# Substitutions at a nanobody interface with TsaE

The site on TsaE, a tRNA threonylcarbamoyladenosine biosynthesis protein from Flavobacteriales, posed a mixed chemical problem. A binder had to cover a hydrophobic patch of tryptophan and isoleucine, accommodate adjacent acidic and basic side chains on a helix, and supply hydrogen bonds to exposed loop backbone. All structures and outcomes were computed rather than measured, with each effect judged by comparing predicted interfaces.

Target sequence: MFFKYHLEEIKAAANYLDKNIQTSIVCFNGPMGSGKTTLISALCSKWNVKDLVSSPTFSIVNQYEILNKGSLFHFDFYRLNSIEEALDIGVEEYLDSGSICLIEWGERIKRLLPENINIVELILEENDFRTLKISHK

Starting nanobody (VHH): QLQLVESGGGLVQAGGSMRLSCAASGTISNYSVGWHRQAPGKQRELVAKILVFIITYDDSVKGRFTISRDNTKNTVYLQMNSLKVEDTAVYYCAAKNLHEGGETYWGQGTQVTVSS

The two are predicted to dock like this:
């Protein structure tokens, strides 16, 4: 499944994700600067998350509340030193909770990821375009 | 295997309302659930879904259709108001386990016909 968008069309990309993701755990893959956090922020905005969504690079995880509905977790494993650090913050408990988990740099915890997840790949294109690919692990 | 059975379809005049039900053979609390429809000569398209607590509607039905579920009855509902001829289709219930298997289970569908 592919969707091409310009950086200015981030809302259209978020709409496409909202319609096409099928799992509570979603990994966002792509190089630094590909727009993973920007896309996650747009998706969360579409889902009525009121808080400012930013990368939890140093804290590893941020929790957001959707009023009267539930919690959403945003992970960024870019600066993860070891898998032991992820275990220490209880990553497995988050992944098993049934809550929505949006994960950047999930390859750093590949051994901890469950089978049934969506992978969102961001591919840099010419002229500030991106191609978004959704697959199932 | 999860089995899904739709009911509530039929003939309705434009502007009317109809409620579809989807009874599941087992617990659906760990499933993403939804409704799709297929009009003659068209591809099956998403109408509405529940992913955990996130509800998504196709733009063509926003404000007119409401999806809900009752986990105690293992049932998913689609309330359809202000029906249009364009809503005429076979409506399918779908469920996908959030954590296991990865397959989508489908009902056999129920016909909704909106007459002008």
């Amino acid at each position: 499944m592919f969707f091409k968008y310009h950086l200015e069309e981030i809302k259209a990309a978020a709409n496409y994700l909202d319609k096409n993701i099928q799992t509570s755990i979603v990994c966002f893959n792509g190089p630094m600067g590909s727009g993973k956090t920007t896309l996650i922020s747009a998706l969360c905005s579409k889902w009525n998350v009121k808080d400012l969504v930013s990368s939890p690079t140093f804290s590893i995880v941020n929790q957001y509340e959707i009023l009267n509905k539930g919690s959403l977790f945003h992970f960024d494993f870019y600066r993860l030193n070891s898998i032991e650090e992820a275990l220490d913050i209880g990553v497995e408990e988050y992944l098993d909770s049934g809550s929505i988990c949006l994960i950047e740099w999930g390859e750093r915890i590949k051994r901890l990821l469950p089978e049934n997840i969506n992978i969102v790949e961001l591919i840099l294109e010419e002229n500030d375009f991106r191609t978004l690919k959704i697959s199932h692990k | 295997q999860l089995q899904l059975v739709e009911s509530g379809g039929g003939l309705v005049q434009a502007g009317g309302s109809m409620r579809l039900s989807c009874a599941a053979s087992g617990t659906i609390s760990n499933y993403s659930v939804g409704w799709h429809r297929q009009a003659p000569g068209k591809q099956r398209e998403l109408v509405a879904k529940i992913l955990v607590f996130i509800i998504t509607y196709d733009d063509s039905v926003k404000g007119r259709f409401t999806i809900s579920r009752d986990n105690t009855k293992n049932t998913v509902y689609l309330q359809m108001n202000s029906l249009k001829v364009e809503d005429t289709a076979v409506y399918y219930c779908a469920a996908k386990n959030l954590h296991e298997g990865g397959e989508t289970y489908w009902g056999q569908g129920t016909q909704v016909t909106v007459s002008s």

Residues were numbered sequentially along each chain, without an antibody numbering scheme. Initially, binder CDR2 residues Val52, Phe53 and Ile54 covered the patch formed by target Trp47, Ile66 and Ile100. Binder Lys49, Thr56 and Asp58 engaged the target helix at Asp18 and Lys19, while CDR3 reached target Gln22, Thr23, Asn116 and His136. Each trial modified the best design so far, called the working design, and was compared with it.

## Trial 1: N97L and E100D

The CDR3 pair N97L and E100D was predicted to impair binding greatly. Binder Asn97 had made a backbone hydrogen bond to target Asn116, whereas leucine found no stable partner. Asp100, like the glutamate before it, only grazed the target. Binder Lys96 and Leu98 also lost hydrogen bonds, suggesting a wider loop disturbance that could not be assigned to either substitution alone.

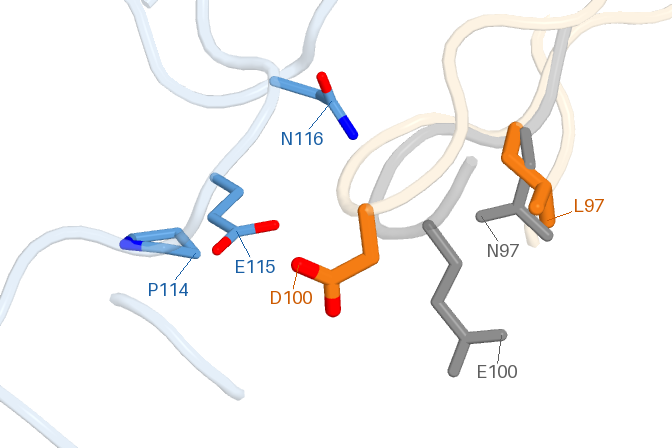
N97L and E100D near target Pro114, Glu115 and Asn116, with old side chains in gray, new ones in orange and target residues in blue. Only one of the repeated predictions is pictured each time, with dashes for its possible hydrogen bonds; some don't hold up in repeat predictions, and the text doesn't count them.

## Trial 2: T56N

With T56N in CDR2, the modelled interaction became much weaker. Threonine had hydrogen-bonded to target Asp18 and rested against both Asp18 and Lys19, but the variant could not be placed reliably. Asparagine is also polar, so the loss may have reflected a need for threonine's branched shape and hydroxyl position.

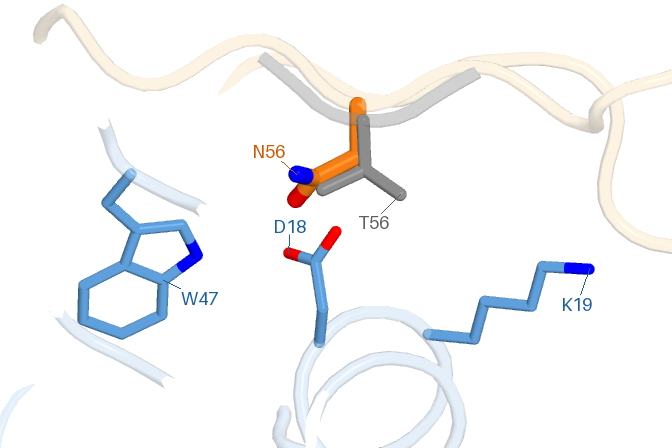
T56N overlaid on the earlier pose, beside target Asp18, Lys19 and Trp47.

## Trial 3: K49Y

K49Y in CDR2 was computed to be strongly unfavorable. Lysine had donated hydrogen bonds to the backbone of target Asp18, Lys19 and Ile21, where the helix gives way to a loop. The variant had no dependable binding orientation. An ammonium group on a flexible chain suits such clustered carbonyls, and a rigid phenol probably could not replace it.

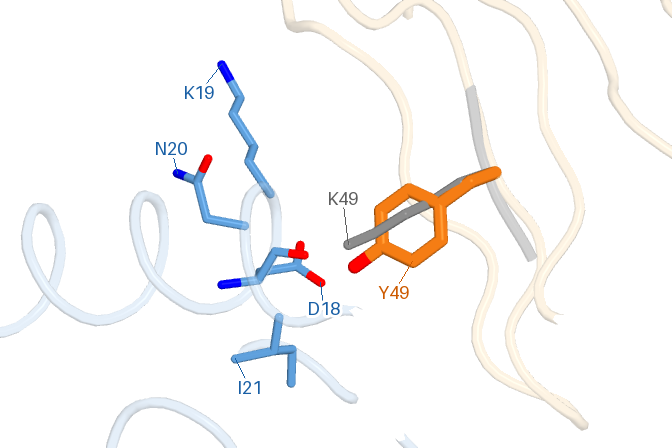
K49Y overlaid on the earlier pose, with target Asp18, Lys19, Asn20 and Ile21.

## Trial 4: F53W and L98T

Together, F53W in CDR2 and L98T in CDR3 were predicted to improve binding. Tryptophan retained phenylalanine's packing against target Ile66, Lys69, Gly70 and Ile100, reached Trp47 and Leu72, and hydrogen-bonded to the Ser71 backbone. Binder Thr98 kept the backbone hydrogen bond to target Asn116 but gave up leucine's contact with Thr23. The larger ring offered a plausible explanation, although its effect was not isolated. Both substitutions entered the working design.

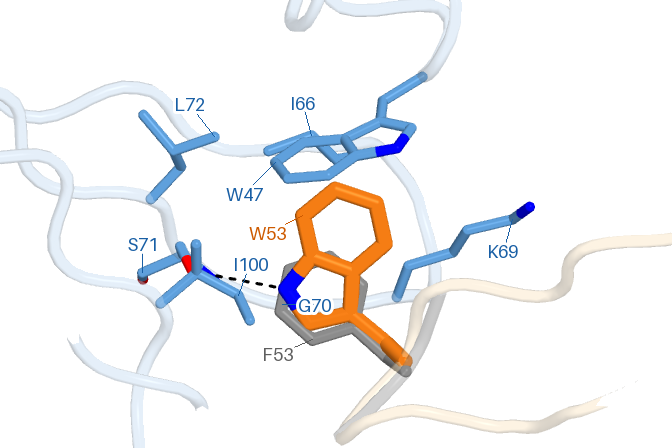
F53W among target Trp47, Ile66, Lys69, Ser71, Leu72 and Ile100.

## Trial 5: V52L, T56A and H99Y

Combining V52L, T56A and H99Y made the nanobody far less likely to bind, by the model. Binder Val52 had contacted target Ile100, and binder His99 had lain against target Asp96. The new contacts were unknown because the predicted complex was unreliable. Alanine necessarily removed the hydroxyl available to target Asp18, but the other substitutions could also have contributed.

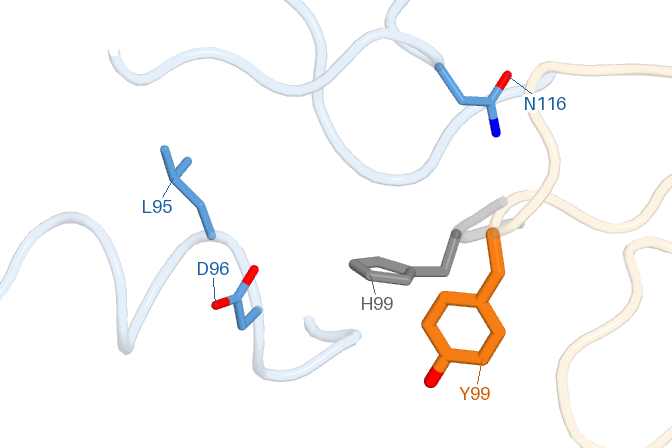
H99Y overlaid on the earlier pose, near target Leu95, Asp96 and Asn116.

## Trial 6: H99F

The single CDR3 substitution H99F weakened the modelled interaction. Histidine had packed against target Asp96, whereas phenylalanine only brushed that residue and nearby Ile25, Leu95, Pro114 and Asn116. A polar imidazole was probably a better neighbor for the carboxylate than a nonpolar ring.

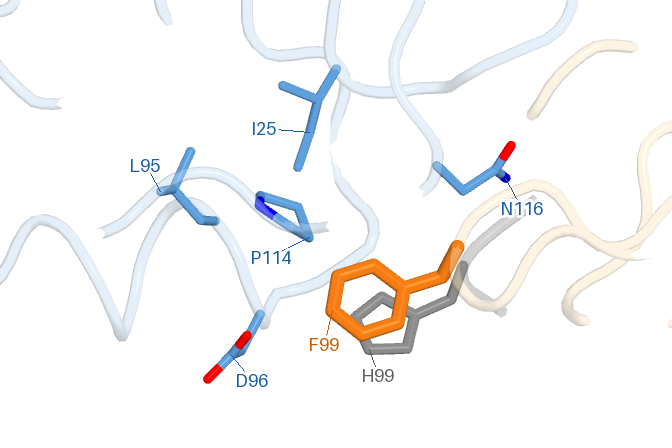
H99F with target Ile25, Leu95, Asp96, Pro114 and Asn116.

## Trial 7: I54V, T98K and G101F

I54V, T98K and G101F were jointly computed to be unfavorable. The smaller Val54 still touched target Trp47 and Ile100. Binder Lys98 exchanged a backbone hydrogen bond to target Asn116 for one with Ser24. Binder Phe101 packed against target Asn116 and His136 and bonded to the backbone of Asn116, which glycine had scarcely reached. These apparent gains did not explain the outcome.

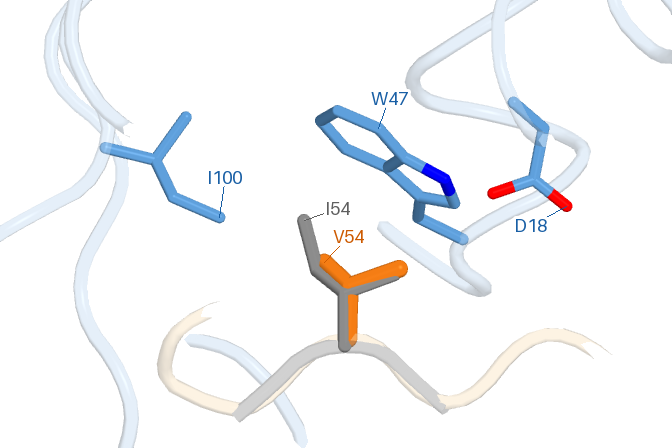
I54V beside target Asp18, Trp47 and Ile100.

## Trial 8: K49Y, L51I and V52I

A large loss of binding was predicted for K49Y, L51I and V52I in CDR2. The original residues had bonded to the target helix end, covered target Ile21 through Thr23, and touched target Ile100, respectively. No trustworthy pose emerged for the variant. K49Y had behaved similarly alone and may have been sufficient, leaving the effects of the isoleucines unresolved.

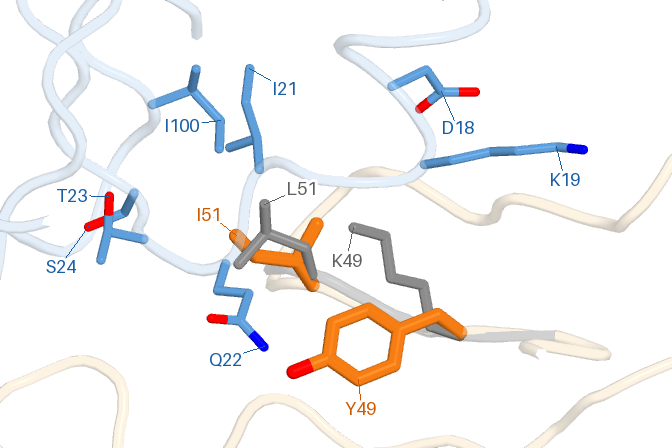
K49Y and L51I overlaid on the earlier pose, near target Asp18, Lys19, Ile21, Gln22 and Thr23.

## Trial 9: W53N

W53N was computed to be favorable and was carried forward. Asparagine relinquished the indole's broad packing but hydrogen-bonded to the backbone of target Lys69 as well as Ser71. Elsewhere, binder Leu46 and Lys49 gained packing against target Lys19, and binder Leu51 reached target Ile100. The small amide may have satisfied the loop backbone while letting neighboring residues settle closer.

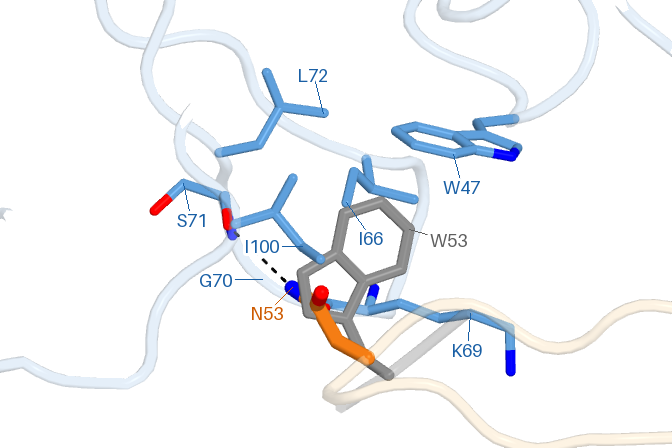
W53N with target Trp47, Ile66, Lys69, Gly70 and Ser71.

## Trial 10: V52L, K96I and H99S

The modelled interaction weakened sharply with V52L, K96I and H99S. Leu52 preserved valine's contacts with target Ser24 and Ile100, and binder Ile96 added target His136 to the existing Gln22 contact. Binder Ser99 lost the backbone hydrogen bond that histidine had made to target Asn116, and binder Asn53 lost its bond to target Ser71. Reduced polar contact may have mattered, although binder Gly101 gained a bond to Asn116 and no substitution was isolated.

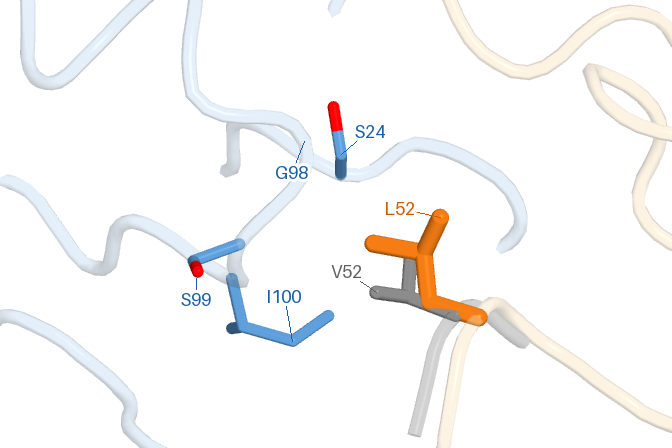
V52L near target Ser24, Gly98, Ser99 and Ile100.

## Trial 11: N53W and N97R

Pairing N53W with N97R was predicted to impair binding severely. Tryptophan recovered packing around target Trp47 and Ile66 but lacked asparagine's bond to the Lys69 backbone. Binder Arg97 retained the backbone hydrogen bond to target Asn116. Reversing trial 9 presumably explained part of the decline, and arginine may have added a cost that the contacts did not reveal.

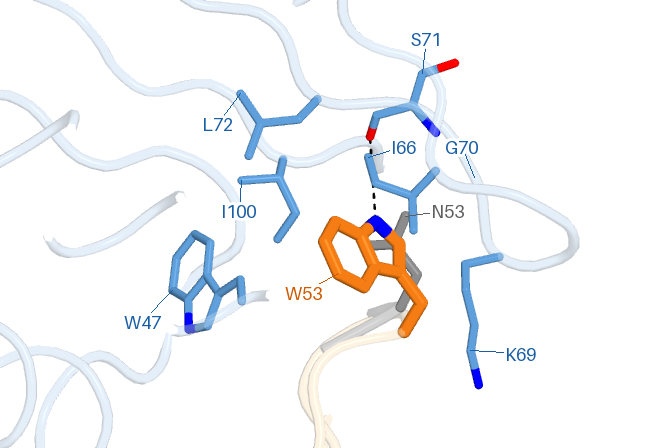
N53W among target Trp47, Ile66, Lys69, Ser71 and Leu72.

## Trial 12: N53I

By the model, N53I left the nanobody less likely to bind. Isoleucine lay against target Ile66, Lys69 and Gly70, but its side chain could not reproduce asparagine's hydrogen bonds to the target backbone. Binder Val52 also lost contact with target Ser24. The added nonpolar contact apparently did not compensate.

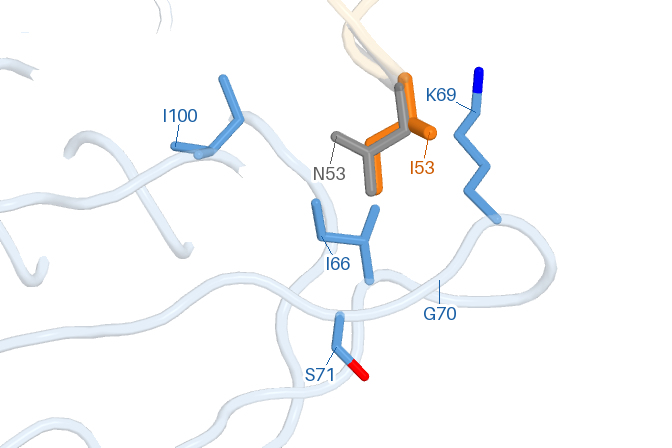
N53I beside target Ile66, Lys69, Gly70 and Ser71.

## Trial 13: I54M and D58E

The CDR2 substitutions I54M and D58E were computed to be highly unfavorable. Methionine touched target Trp47, Ile66 and Ile100, as isoleucine had, and glutamate preserved the salt bridge to target Lys19. Binder Leu51 lost its contact with target Ile100, but little else accounted for so large an effect. The longer, more flexible side chains may have fitted less precisely.

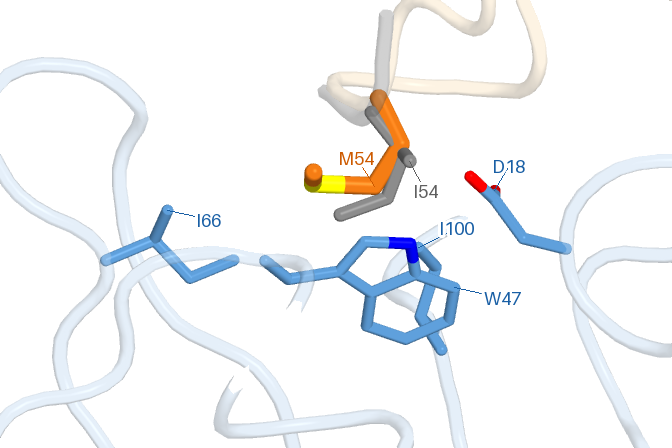
I54M with target Asp18, Trp47, Ile66 and Ile100.

## Trial 14: D58Y

D58Y made the modelled interaction much weaker. Tyrosine hydrogen-bonded to target Asp18 and packed against Asp18 and Lys19, but aspartate's salt bridge disappeared. Binder Leu46 and Lys49 also lost their contacts with target Lys19. A short carboxylate probably both complemented that lysine's charge and left room for its other partners.

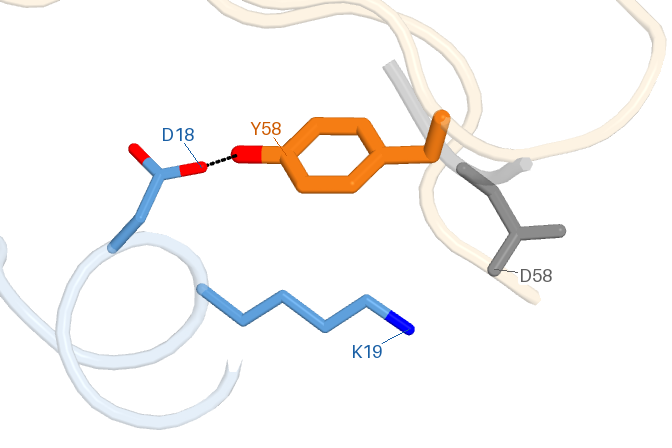
D58Y next to target Asp18 and Lys19.

## Trial 15: V52L, N53W and E100G

V52L, N53W and E100G together were predicted to improve binding, and all were retained. Leu52 kept contact with target Ile100 while exchanging Ser24 for Ser99. Binder Trp53 replaced asparagine's hydrogen bonds with packing against target Trp47, Ile66 and Lys69. Binder Gly100, like glutamate, only skimmed the surface, but neighboring His99 gained hydrogen bonds to target Asp96 and the Leu95 backbone, plus contact with Pro114. Binder Lys49 and Asn97 lost bonds to target Lys19 and Asn116, respectively.

Glycine may have allowed CDR3 to reposition the histidine. However, no variant isolated it, and the earlier appearances of V52L and N53W in unfavorable combinations suggested that context mattered.

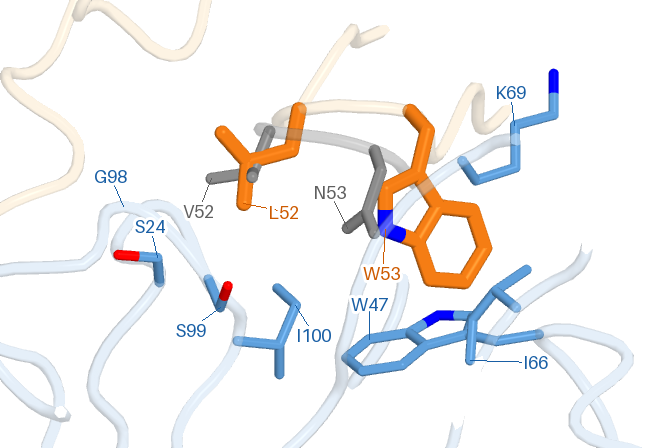
V52L and N53W among target Ser24, Trp47, Ile66, Lys69, Ser99 and Ile100.

## Trial 16: E103Q

E103Q left predicted binding essentially unchanged. Neither glutamate nor glutamine made a persistent target contact from this CDR3 position, so its charge appeared to matter little. The working design kept Glu103.

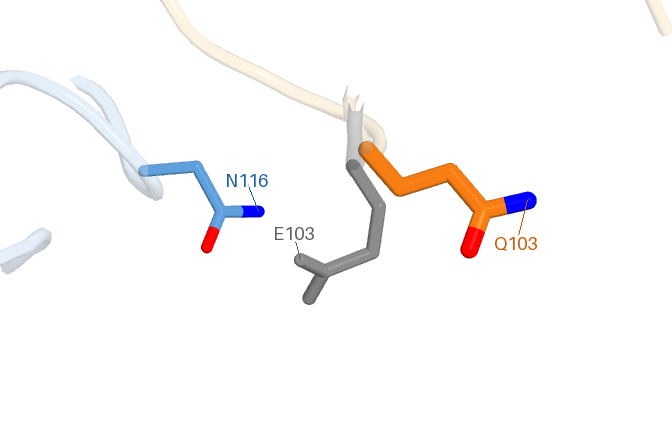
E103Q shown with target Asn116.

## Final design

The best design came from trial 15 and differed from the start by V52L, F53W, L98T and E100G. Its interface was modelled with confidence, and it was predicted to bind far better than the starting nanobody.

Final sequence: QLQLVESGGGLVQAGGSMRLSCAASGTISNYSVGWHRQAPGKQRELVAKILLWIITYDDSVKGRFTISRDNTKNTVYLQMNSLKVEDTAVYYCAAKNTHGGGETYWGQGTQVTVSS

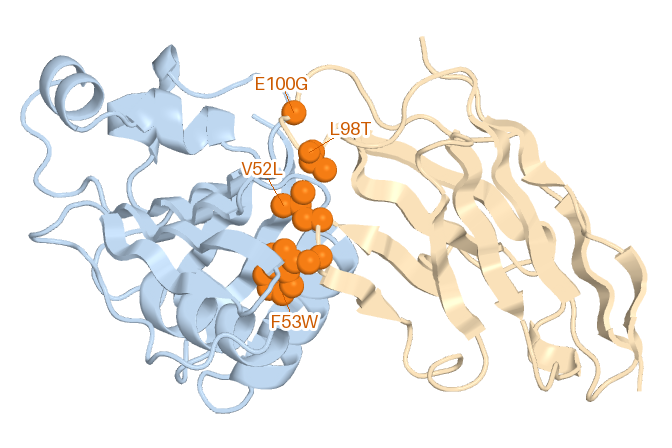
The final complex, with the target in pale blue, the binder in pale orange and side chains that differ from the start as orange spheres.

## What the predictions favored

At the target helix bearing Asp18 and Lys19, the predictions favored binder Lys49 as a donor to backbone carbonyls, Thr56 as a compact hydrogen-bonding partner, and Asp58 as a short counter-charge. Every trial that altered one of these was strongly unfavorable in the model, including a single substitution at each.

Over target Trp47, Ile66 and Ile100 and the adjacent loop, the preferred binder surface was hydrophobic, comprising Leu51, valine or leucine at position 52, and Ile54. Position 53 could use either asparagine to bond with loop backbone or tryptophan to cover the patch, depending on the accompanying residues. Isoleucine there was less favorable than asparagine.

In CDR3, the predictions favored a polar His99 facing target Asp96, together with Thr98, Gly100 and Gly101 in a loop that made backbone hydrogen bonds to target Ser24 and Glu115. They argued against tyrosine at binder positions 49 and 58, phenylalanine at 99 and, less certainly, replacement of Lys96 or Asn97. Added packing often failed to improve predicted binding when it displaced an established hydrogen bond or salt bridge.